Interviewer: The target is ribosomal silencing factor RsfS from Nitrospirota.

Target sequence: MSVSESKAKALAVASAILDKKATDVLILHIAKLTSVADYLVIGSGDSERQARAMADHVGDVLTAQGHRPLSTEGASSAKWVVMDFGDVIVHIFQKDIREHYALERLWGDAGQIRLPEERAVKAAPPTRTATRPARTRKRV

Starting nanobody: QVQLQESGGGLVQAGGSLRLSCAASGSISDMEADTWYRQAPGKQREWVATMIFSRLKYYASSVEGRFTLSRDNAKNTVYLQMNSLKPEDTAVYYCNLKGDYGDYWGQGTQVTVSS

Predicted starting complex, target first:
Amino acid sequence: MSVSESKAKALAVASAILDKKATDVLILHIAKLTSVADYLVIGSGDSERQARAMADHVGDVLTAQGHRPLSTEGASSAKWVVMDFGDVIVHIFQKDIREHYALERLWGDAGQIRLPEERAVKAAPPTRTATRPARTRKRV
Amino acid sequence: QVQLQESGGGLVQAGGSLRLSCAASGSISDMEADTWYRQAPGKQREWVATMIFSRLKYYASSVEGRFTLSRDNAKNTVYLQMNSLKPEDTAVYYCNLKGDYGDYWGQGTQVTVSS
């Protein structure tokens, strides 16, 4: 799948969870950091019900575009729902669970888009250290 | 509470393989994120790999294609298979397991890769 198609899919996912009032929506461009996916989309909800609504809506939106998830994990408790669409992986958290797992910290070198969009999309330091081919990281 | 102990480190020649184990004192079936970190002398600790929900596996680009995560819930153990080892892989390797409310660390195991 082309990069522009994967980005469009990631943006559609982000829009879908925003439609359900997600907060702290973050798109990470990870294609240069790992081969597992091109993008991660991460968002938070306040409750189990809201997290399920976000996951269901992502499923509906992406299925209408011809994209079904390869897997969905964590939907029963909805504390952390993961939807794997191959090139885009969606992480929907209840807020305290997100802070506890701190998943996005692993991708400190990834390009970031925080939504709703603000003026500065690249808050990561210019230490985009991965521009040297041997360096990746993150750290976490 | 769960205690973790890493094992399987040691001295190996470049190109060799090691399998690290992270053995837990209790059930790991409710742990949702299995992560390995490593720290070489004089360097910051760096992320190596994470497995989420026993299925989704993420690797740092420096190890992708060479390292493989796995887990055996019946043995309460998480594994890191390390193939095609390079001197740059020399470090203390740490296991971290997180569930919704737990966050557990092992003490580390030394891996030394000689050229």
């Amino acid at each position: 799948m082309s990069v522009s198609e994967s980005k469009a899919k990631a943006l559609a996912v982000a829009s879908a969870i925003l439609d359900k009032k997600a907060t702290d929506v973050l798109i990470l461009h990870i294609a240069k950091l790992t081969s597992v996916a091109d993008y991660l989309v991460i968002g938070s909800g306040d409750s189990e019900r809201q997290a399920r609504a976000m996951a269901d809506h992502v499923g509906d939106v992406l299925t209408a575009q011809g994209h079904r998830p390869l897997s969905t994990e964590g939907a029963s408790s909805a504390k952390w729902v993961v939807m794997d669409f191959g090139d885009v992986i969606v992480h929907i958290f209840q807020k305290d669970i997100r802070e506890h797992y701190a998943l996005e910290r692993l991708w400190g070198d990834a390009g970031q888009i925080r939504l709703p969009e603000e003026r500065a999309v690249k808050a990561a330091p210019p230490t985009r250290t991965a521009t040297r081919p041997a360096r990746t990281r993150k750290r976490v | 509470q769960v205690q973790l102990q890493e094992s399987g480190g040691g001295l190996v020649q470049a190109g060799g393989s090691l399998r690290l184990s992270c053995a837990a004192s209790g059930s790991i079936s409710d742990m949702e994120a299995d992560t390995w970190y490593r720290q070489a002398p004089g360097k910051q600790r760096e992320w190596v790999a994470t497995m989420i929900f026993s299925r989704l596996k993420y690797y740092a680009s420096s190890v992708e294609g060479r390292f493989t995560l796995s887990r055996d819930n019946a043995k309460n153990t998480v594994y890191l298979q390390m193939n095609s080892l390079k001197p740059e892989d020399t470090a203390v390797y740490y296991c971290n397991l997180k569930g919704d409310y737990g966050d557990y660390w092992g003490q580390g195991t030394q891996v030394t890769v000689s050229s």

Designer: All structures and binding outcomes here are computed predictions, not measurements.

Interviewer: Numbering sequentially along each chain, is D100S in the binder's CDR3 tolerated without loss of affinity?

Designer: Yes, predicted affinity is about unchanged. Asp100 rests against target Lys79 and hydrogen-bonds to target Tyr101. Serine keeps only the backbone bond to that tyrosine, while binder Glu32 gains a bond to it, perhaps compensating. The starting design remains the reference, our best so far.

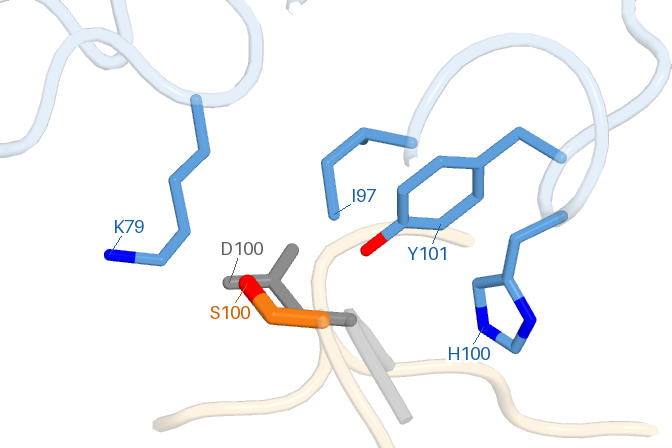
D100S near target Lys79 and Tyr101, with the old side chain gray, the new one orange and target residues blue. Throughout, dashed lines are the polar contacts of just the one model drawn; some don't hold up in repeat predictions, and the text doesn't count them.

Interviewer: Is D100E harmful or helpful?

Designer: Harmful, the prediction suggests. Glutamate forms a salt bridge with target Lys79 and reaches Ile97, but loses the side-chain bond to target Tyr101. Neighbouring binder residues Gly99 and Tyr101 lose contacts too, so the extra length may unsettle the loop.

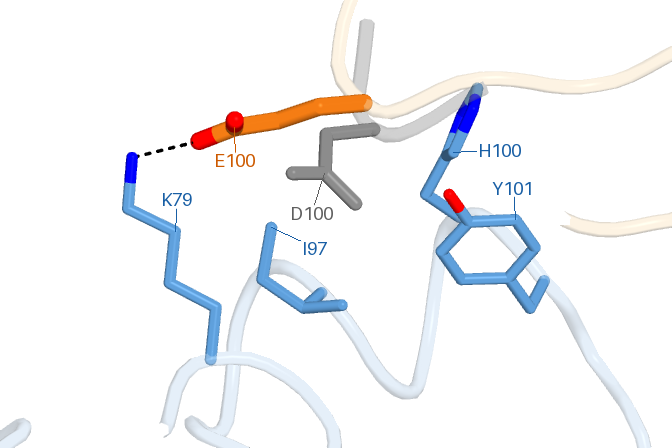
D100E with target Lys79, Ile97 and Tyr101.

Interviewer: Characterise the binding outcome of E32V, in CDR1.

Designer: Improved binding is predicted. Valine lies against target Trp80 and Tyr101 just as glutamate does, but a small hydrophobic group probably suits those rings better than a charge. E32V joins the reference.

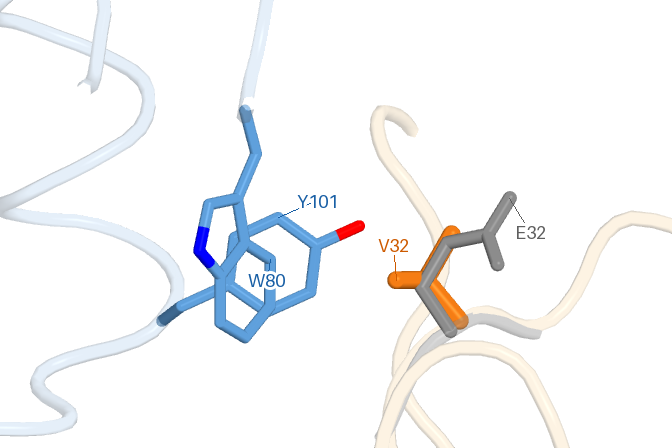
E32V beside target Trp80 and Tyr101.

Interviewer: True or false: the D100K variant binds less tightly than the reference.

Designer: True, far less tightly in the model. Lysine loses aspartate's hydrogen bonds to target Tyr101 and brings a positive charge close to target Lys79. Repulsion is a likely contributor.

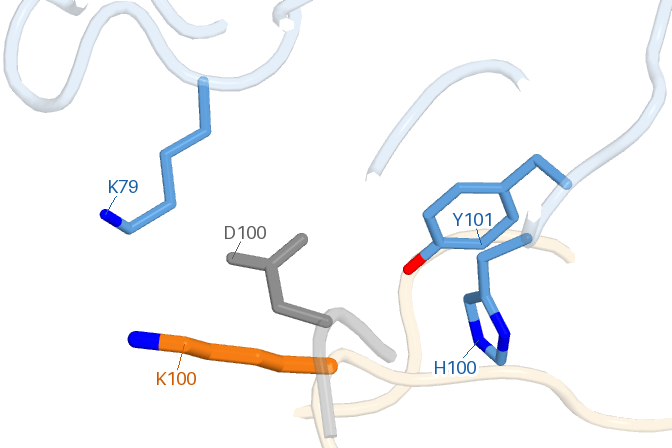
D100K with target Lys79, His100 and Tyr101.

Interviewer: Is K98L, also in CDR3, tolerated?

Designer: No, predicted affinity falls sharply. Lys98 hydrogen-bonds to the backbone of target His100 and leans on target Tyr101. Leucine's side chain cannot donate that bond, which may matter, but the variant has no reliable docking position to examine.

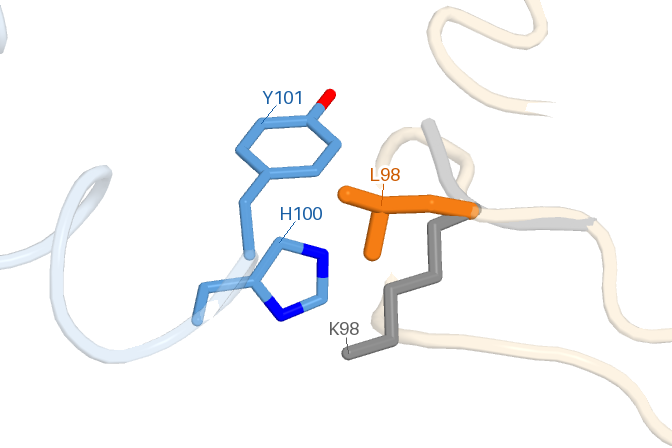
K98L laid onto the earlier pose, beside target His100 and Tyr101.

Interviewer: Is V32P+Y58L+G99F harmful or helpful?

Designer: Very harmful, by prediction. Tyr58 in CDR2 touches target Val36, Leu40, Ile89 and Trp107 and hydrogen-bonds to His91, whereas leucine retains only Val36 and Trp107. Phe99 loses glycine's backbone bonds to target His100 and Tyr101, and binder Arg55 loses its salt bridge to target Glu73. Pro32 keeps valine's contacts. No single change can be assigned the blame.

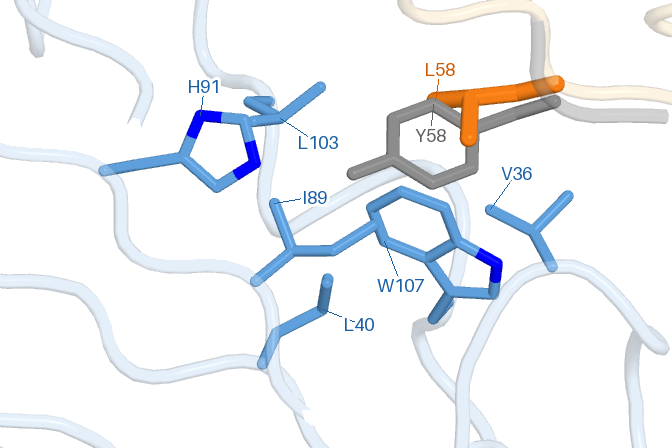
Y58L among target Val36, Leu40, Ile89, His91 and Trp107.

Interviewer: How would you characterise F53Y+Y58W+G102L?

Designer: Severely impaired binding is expected. Tyr53 in CDR2 adds a hydrogen bond to the backbone of target Trp80, and Leu102 in CDR3 makes a backbone bond to target His100. But Trp58 gives up target Leu40, Ile89 and His91, meeting Ile30 and Thr34 instead. I suspect the larger ring fits poorly, though this step doesn't isolate it.

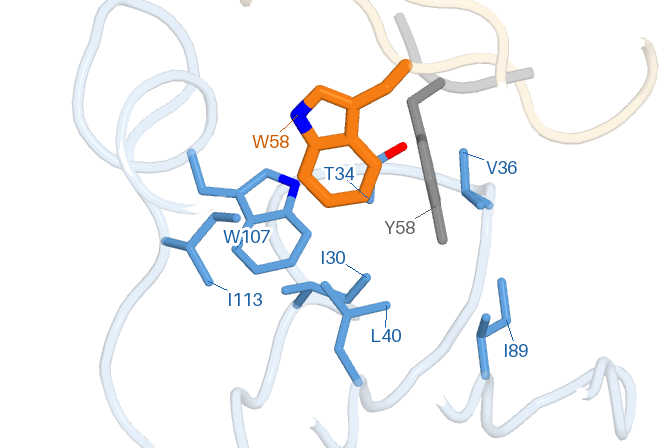
Y58W with target Ile30, Thr34, Val36, Leu40, Ile89 and Trp107.

Interviewer: True or false: G102E weakens binding relative to the reference.

Designer: False; it is predicted to bind more tightly. Gly102 only grazes target His100, while Glu102 makes a backbone hydrogen bond to it, and framework Trp47 gains contact with target Trp107. The glutamate side chain has no evident partner, so the contacts explain this only partly. G102E is carried forward.

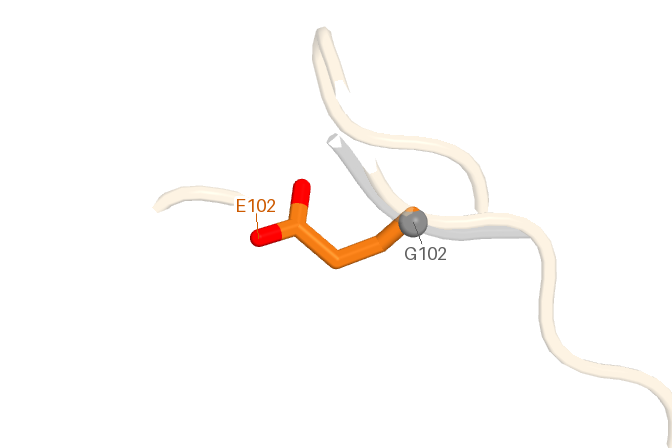
G102E, with no target residue close enough to be drawn.

Interviewer: Does CDR2 tolerate I52V+S54D+R55W?

Designer: Yes, with modelled affinity about the same. Val52 touches target Trp80 as isoleucine does, and position 54 has no consistent partner either way. Trp55 gives up arginine's salt bridge to target Glu73 but spreads onto Val82 and Asp84, possibly an even trade. The reference stands.

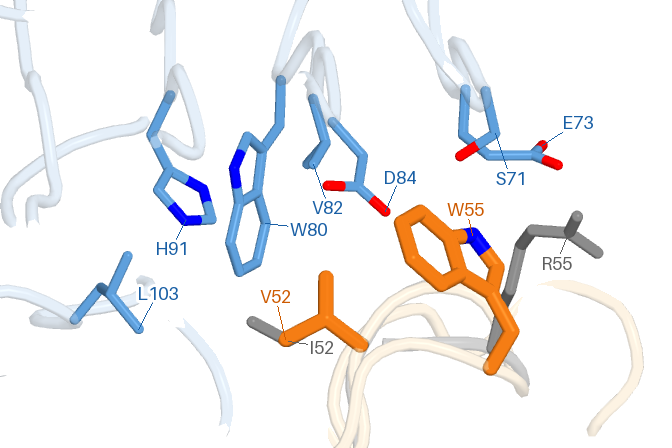
R55W and I52V with target Ser71, Glu73, Trp80, Val82 and Asp84.

Interviewer: Does G99S help or harm?

Designer: Neither, going by the prediction. Serine preserves glycine's backbone bonds to target His100 and Tyr101, so there seems to be room for a small side chain. Gly99 stays.

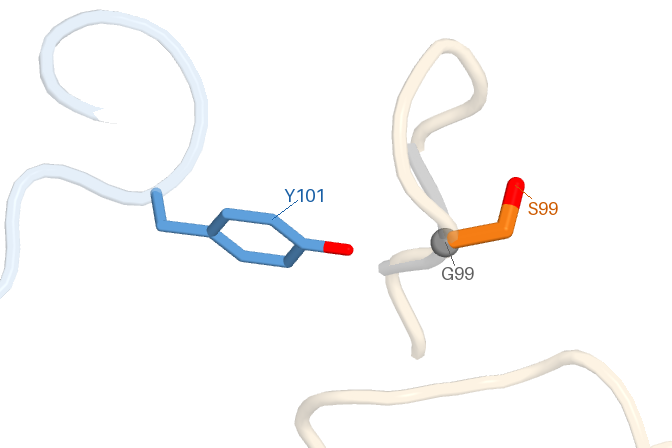
G99S beside target Tyr101.

Interviewer: Characterise the outcome of A33M, in CDR1.

Designer: Essentially unchanged predicted binding. Alanine touches target Tyr101, and methionine also reaches Trp80 and Leu103. Binder Tyr58 loses its packing against target His91, which may offset the gain. The change isn't kept.

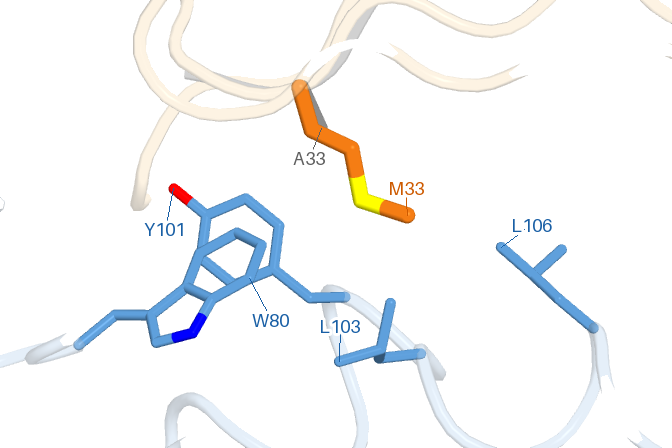
A33M with target Trp80, Tyr101, Leu103 and Leu106.

Interviewer: True or false: I52V+G99L+E102S binds less tightly than the reference.

Designer: True, as computed. Val52 and Ser102 preserve their predecessors' contacts, but Leu99 only brushes target His100 and Tyr101, without glycine's backbone bonds. Binder Lys98 and Asp100 each lose a hydrogen bond too. Bulk at 99 plausibly disturbs the loop, though the other changes could contribute.

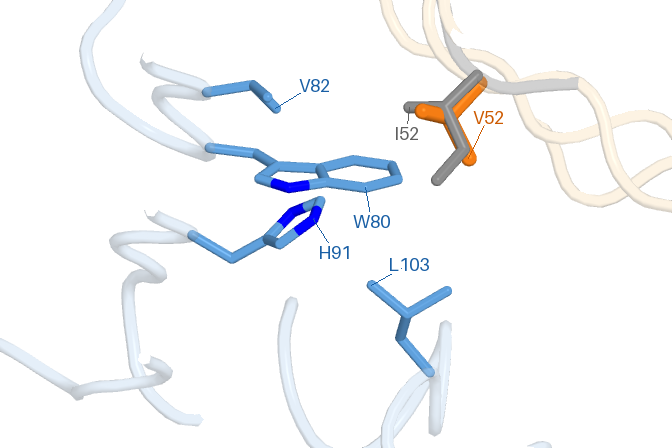
I52V with target Trp80, Val82, His91 and Leu103.

Interviewer: Is I52K tolerated?

Designer: No, a large loss of affinity is predicted, and the model finds no dependable placement for the binder. Ile52 sits against target Trp80, near Val82 and Leu103. Burying a charge in such oily surroundings is probably costly.

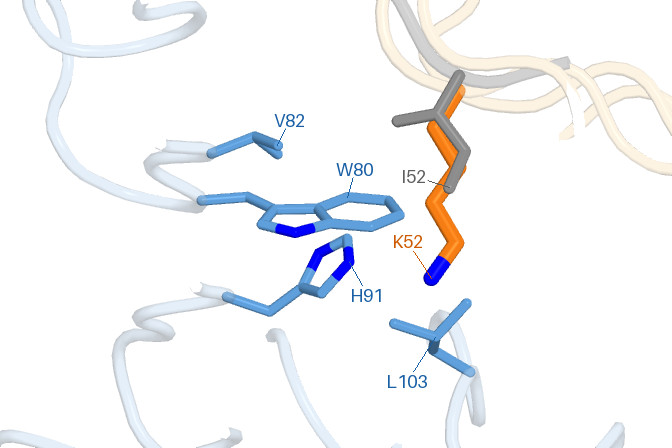
I52K laid onto the earlier pose, near target Trp80, Val82, His91 and Leu103.

Interviewer: Is I52V+F53Y+K57R, all in CDR2, harmful or helpful?

Designer: Helpful, the model indicates. Tyr53 keeps phenylalanine's contacts with target Glu73, Gly74, Trp80 and Val82 and adds a hydrogen bond to the Trp80 backbone. Val52 still meets Trp80, and Arg57, like lysine, hardly reaches target Val36. The new bond is an appealing explanation, but F53Y is never tested alone. All three enter the reference.

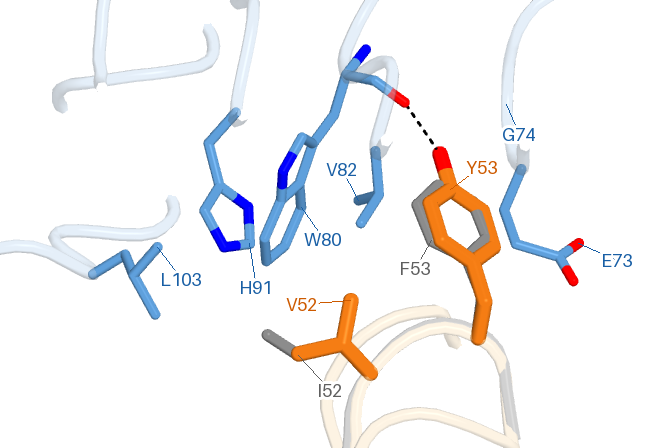
F53Y and I52V with target Glu73, Gly74, Trp80 and Val82.

Interviewer: Characterise the outcome of V52I+G99D+D100E.

Designer: Impaired binding is predicted, with a shifted pose. Ile52 and Asp99 keep the existing contacts. Glu100 again gains a salt bridge to target Lys79 and loses the side-chain bond to target Tyr101. Binder Tyr101 leaves Lys79, and binder Glu102 loses its bond to target His100. This echoes D100E alone, although the blame may be shared.

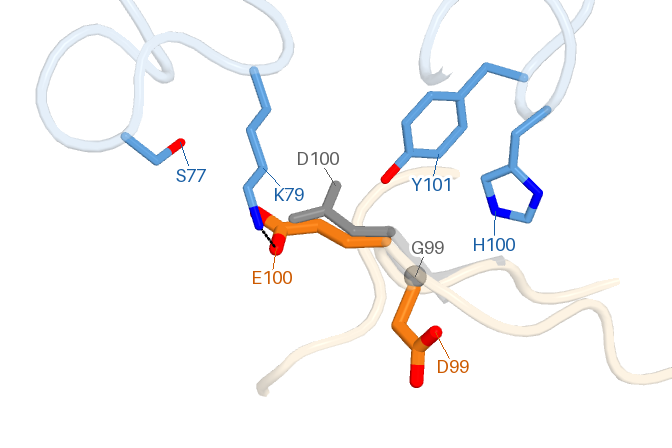
D100E and G99D near target Lys79, His100 and Tyr101, with the old binder laid onto the new pose.

Interviewer: True or false: Y58R binds less tightly than the reference.

Designer: True, much less tightly in the prediction. The binder adopts a different pose, with Arg58 touching target Leu18 and all of tyrosine's contacts gone, including the bond to His91. A flexible, charged side chain seems a poor replacement for a ring in that largely hydrophobic patch.

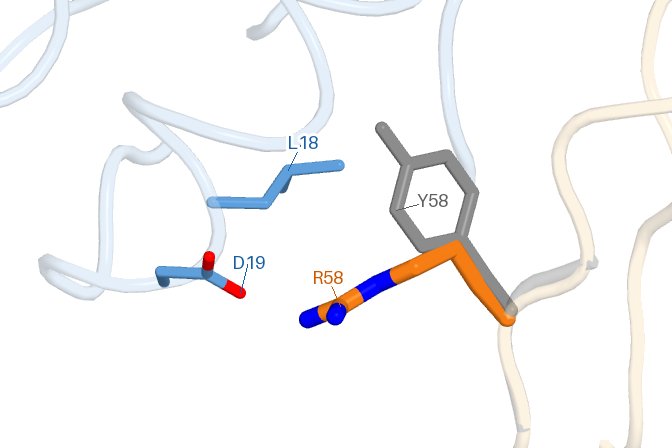
Y58R near target Leu18 and Asp19, with the old binder laid onto the new pose.

Interviewer: Which design comes out best overall?

Designer: The one carrying E32V+I52V+F53Y+K57R+G102E. It is predicted to bind far better than the start, with a confidently modelled interface.

Final sequence: QVQLQESGGGLVQAGGSLRLSCAASGSISDMVADTWYRQAPGKQREWVATMVYSRLRYYASSVEGRFTLSRDNAKNTVYLQMNSLKPEDTAVYYCNLKGDYEDYWGQGTQVTVSS

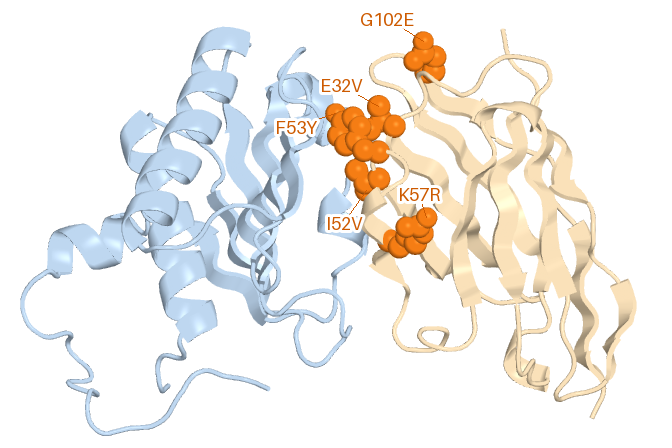
The final complex, with the target pale blue, the binder pale orange and side chains that differ from the start as orange spheres.

Interviewer: What does this target want from a binder?

Designer: The predictions favor hydrophobic cover for target Trp80: valine at binder position 32, valine or isoleucine at 52, and an aromatic ring at 53, where tyrosine adds a hydrogen bond. They favor tyrosine at 58, filling the patch around target Val36, Leu40, Ile89 and Trp107 while bonding to His91. Framework Trp47 and Glu64, never varied, contact target Leu106 and Trp107, and Thr34 and Ser35, respectively.

Along target His100 and Tyr101, they favor a CDR3 that keeps its hydrogen bonds, with lysine at 98, glycine or serine at 99, a short aspartate or serine at 100, and glutamate at 102. Positions 33 and 55 look more forgiving. The predictions argue against lysine at 52 or 100, glutamate at 100, replacing Tyr58 or Lys98 and, less certainly, bulk at 99.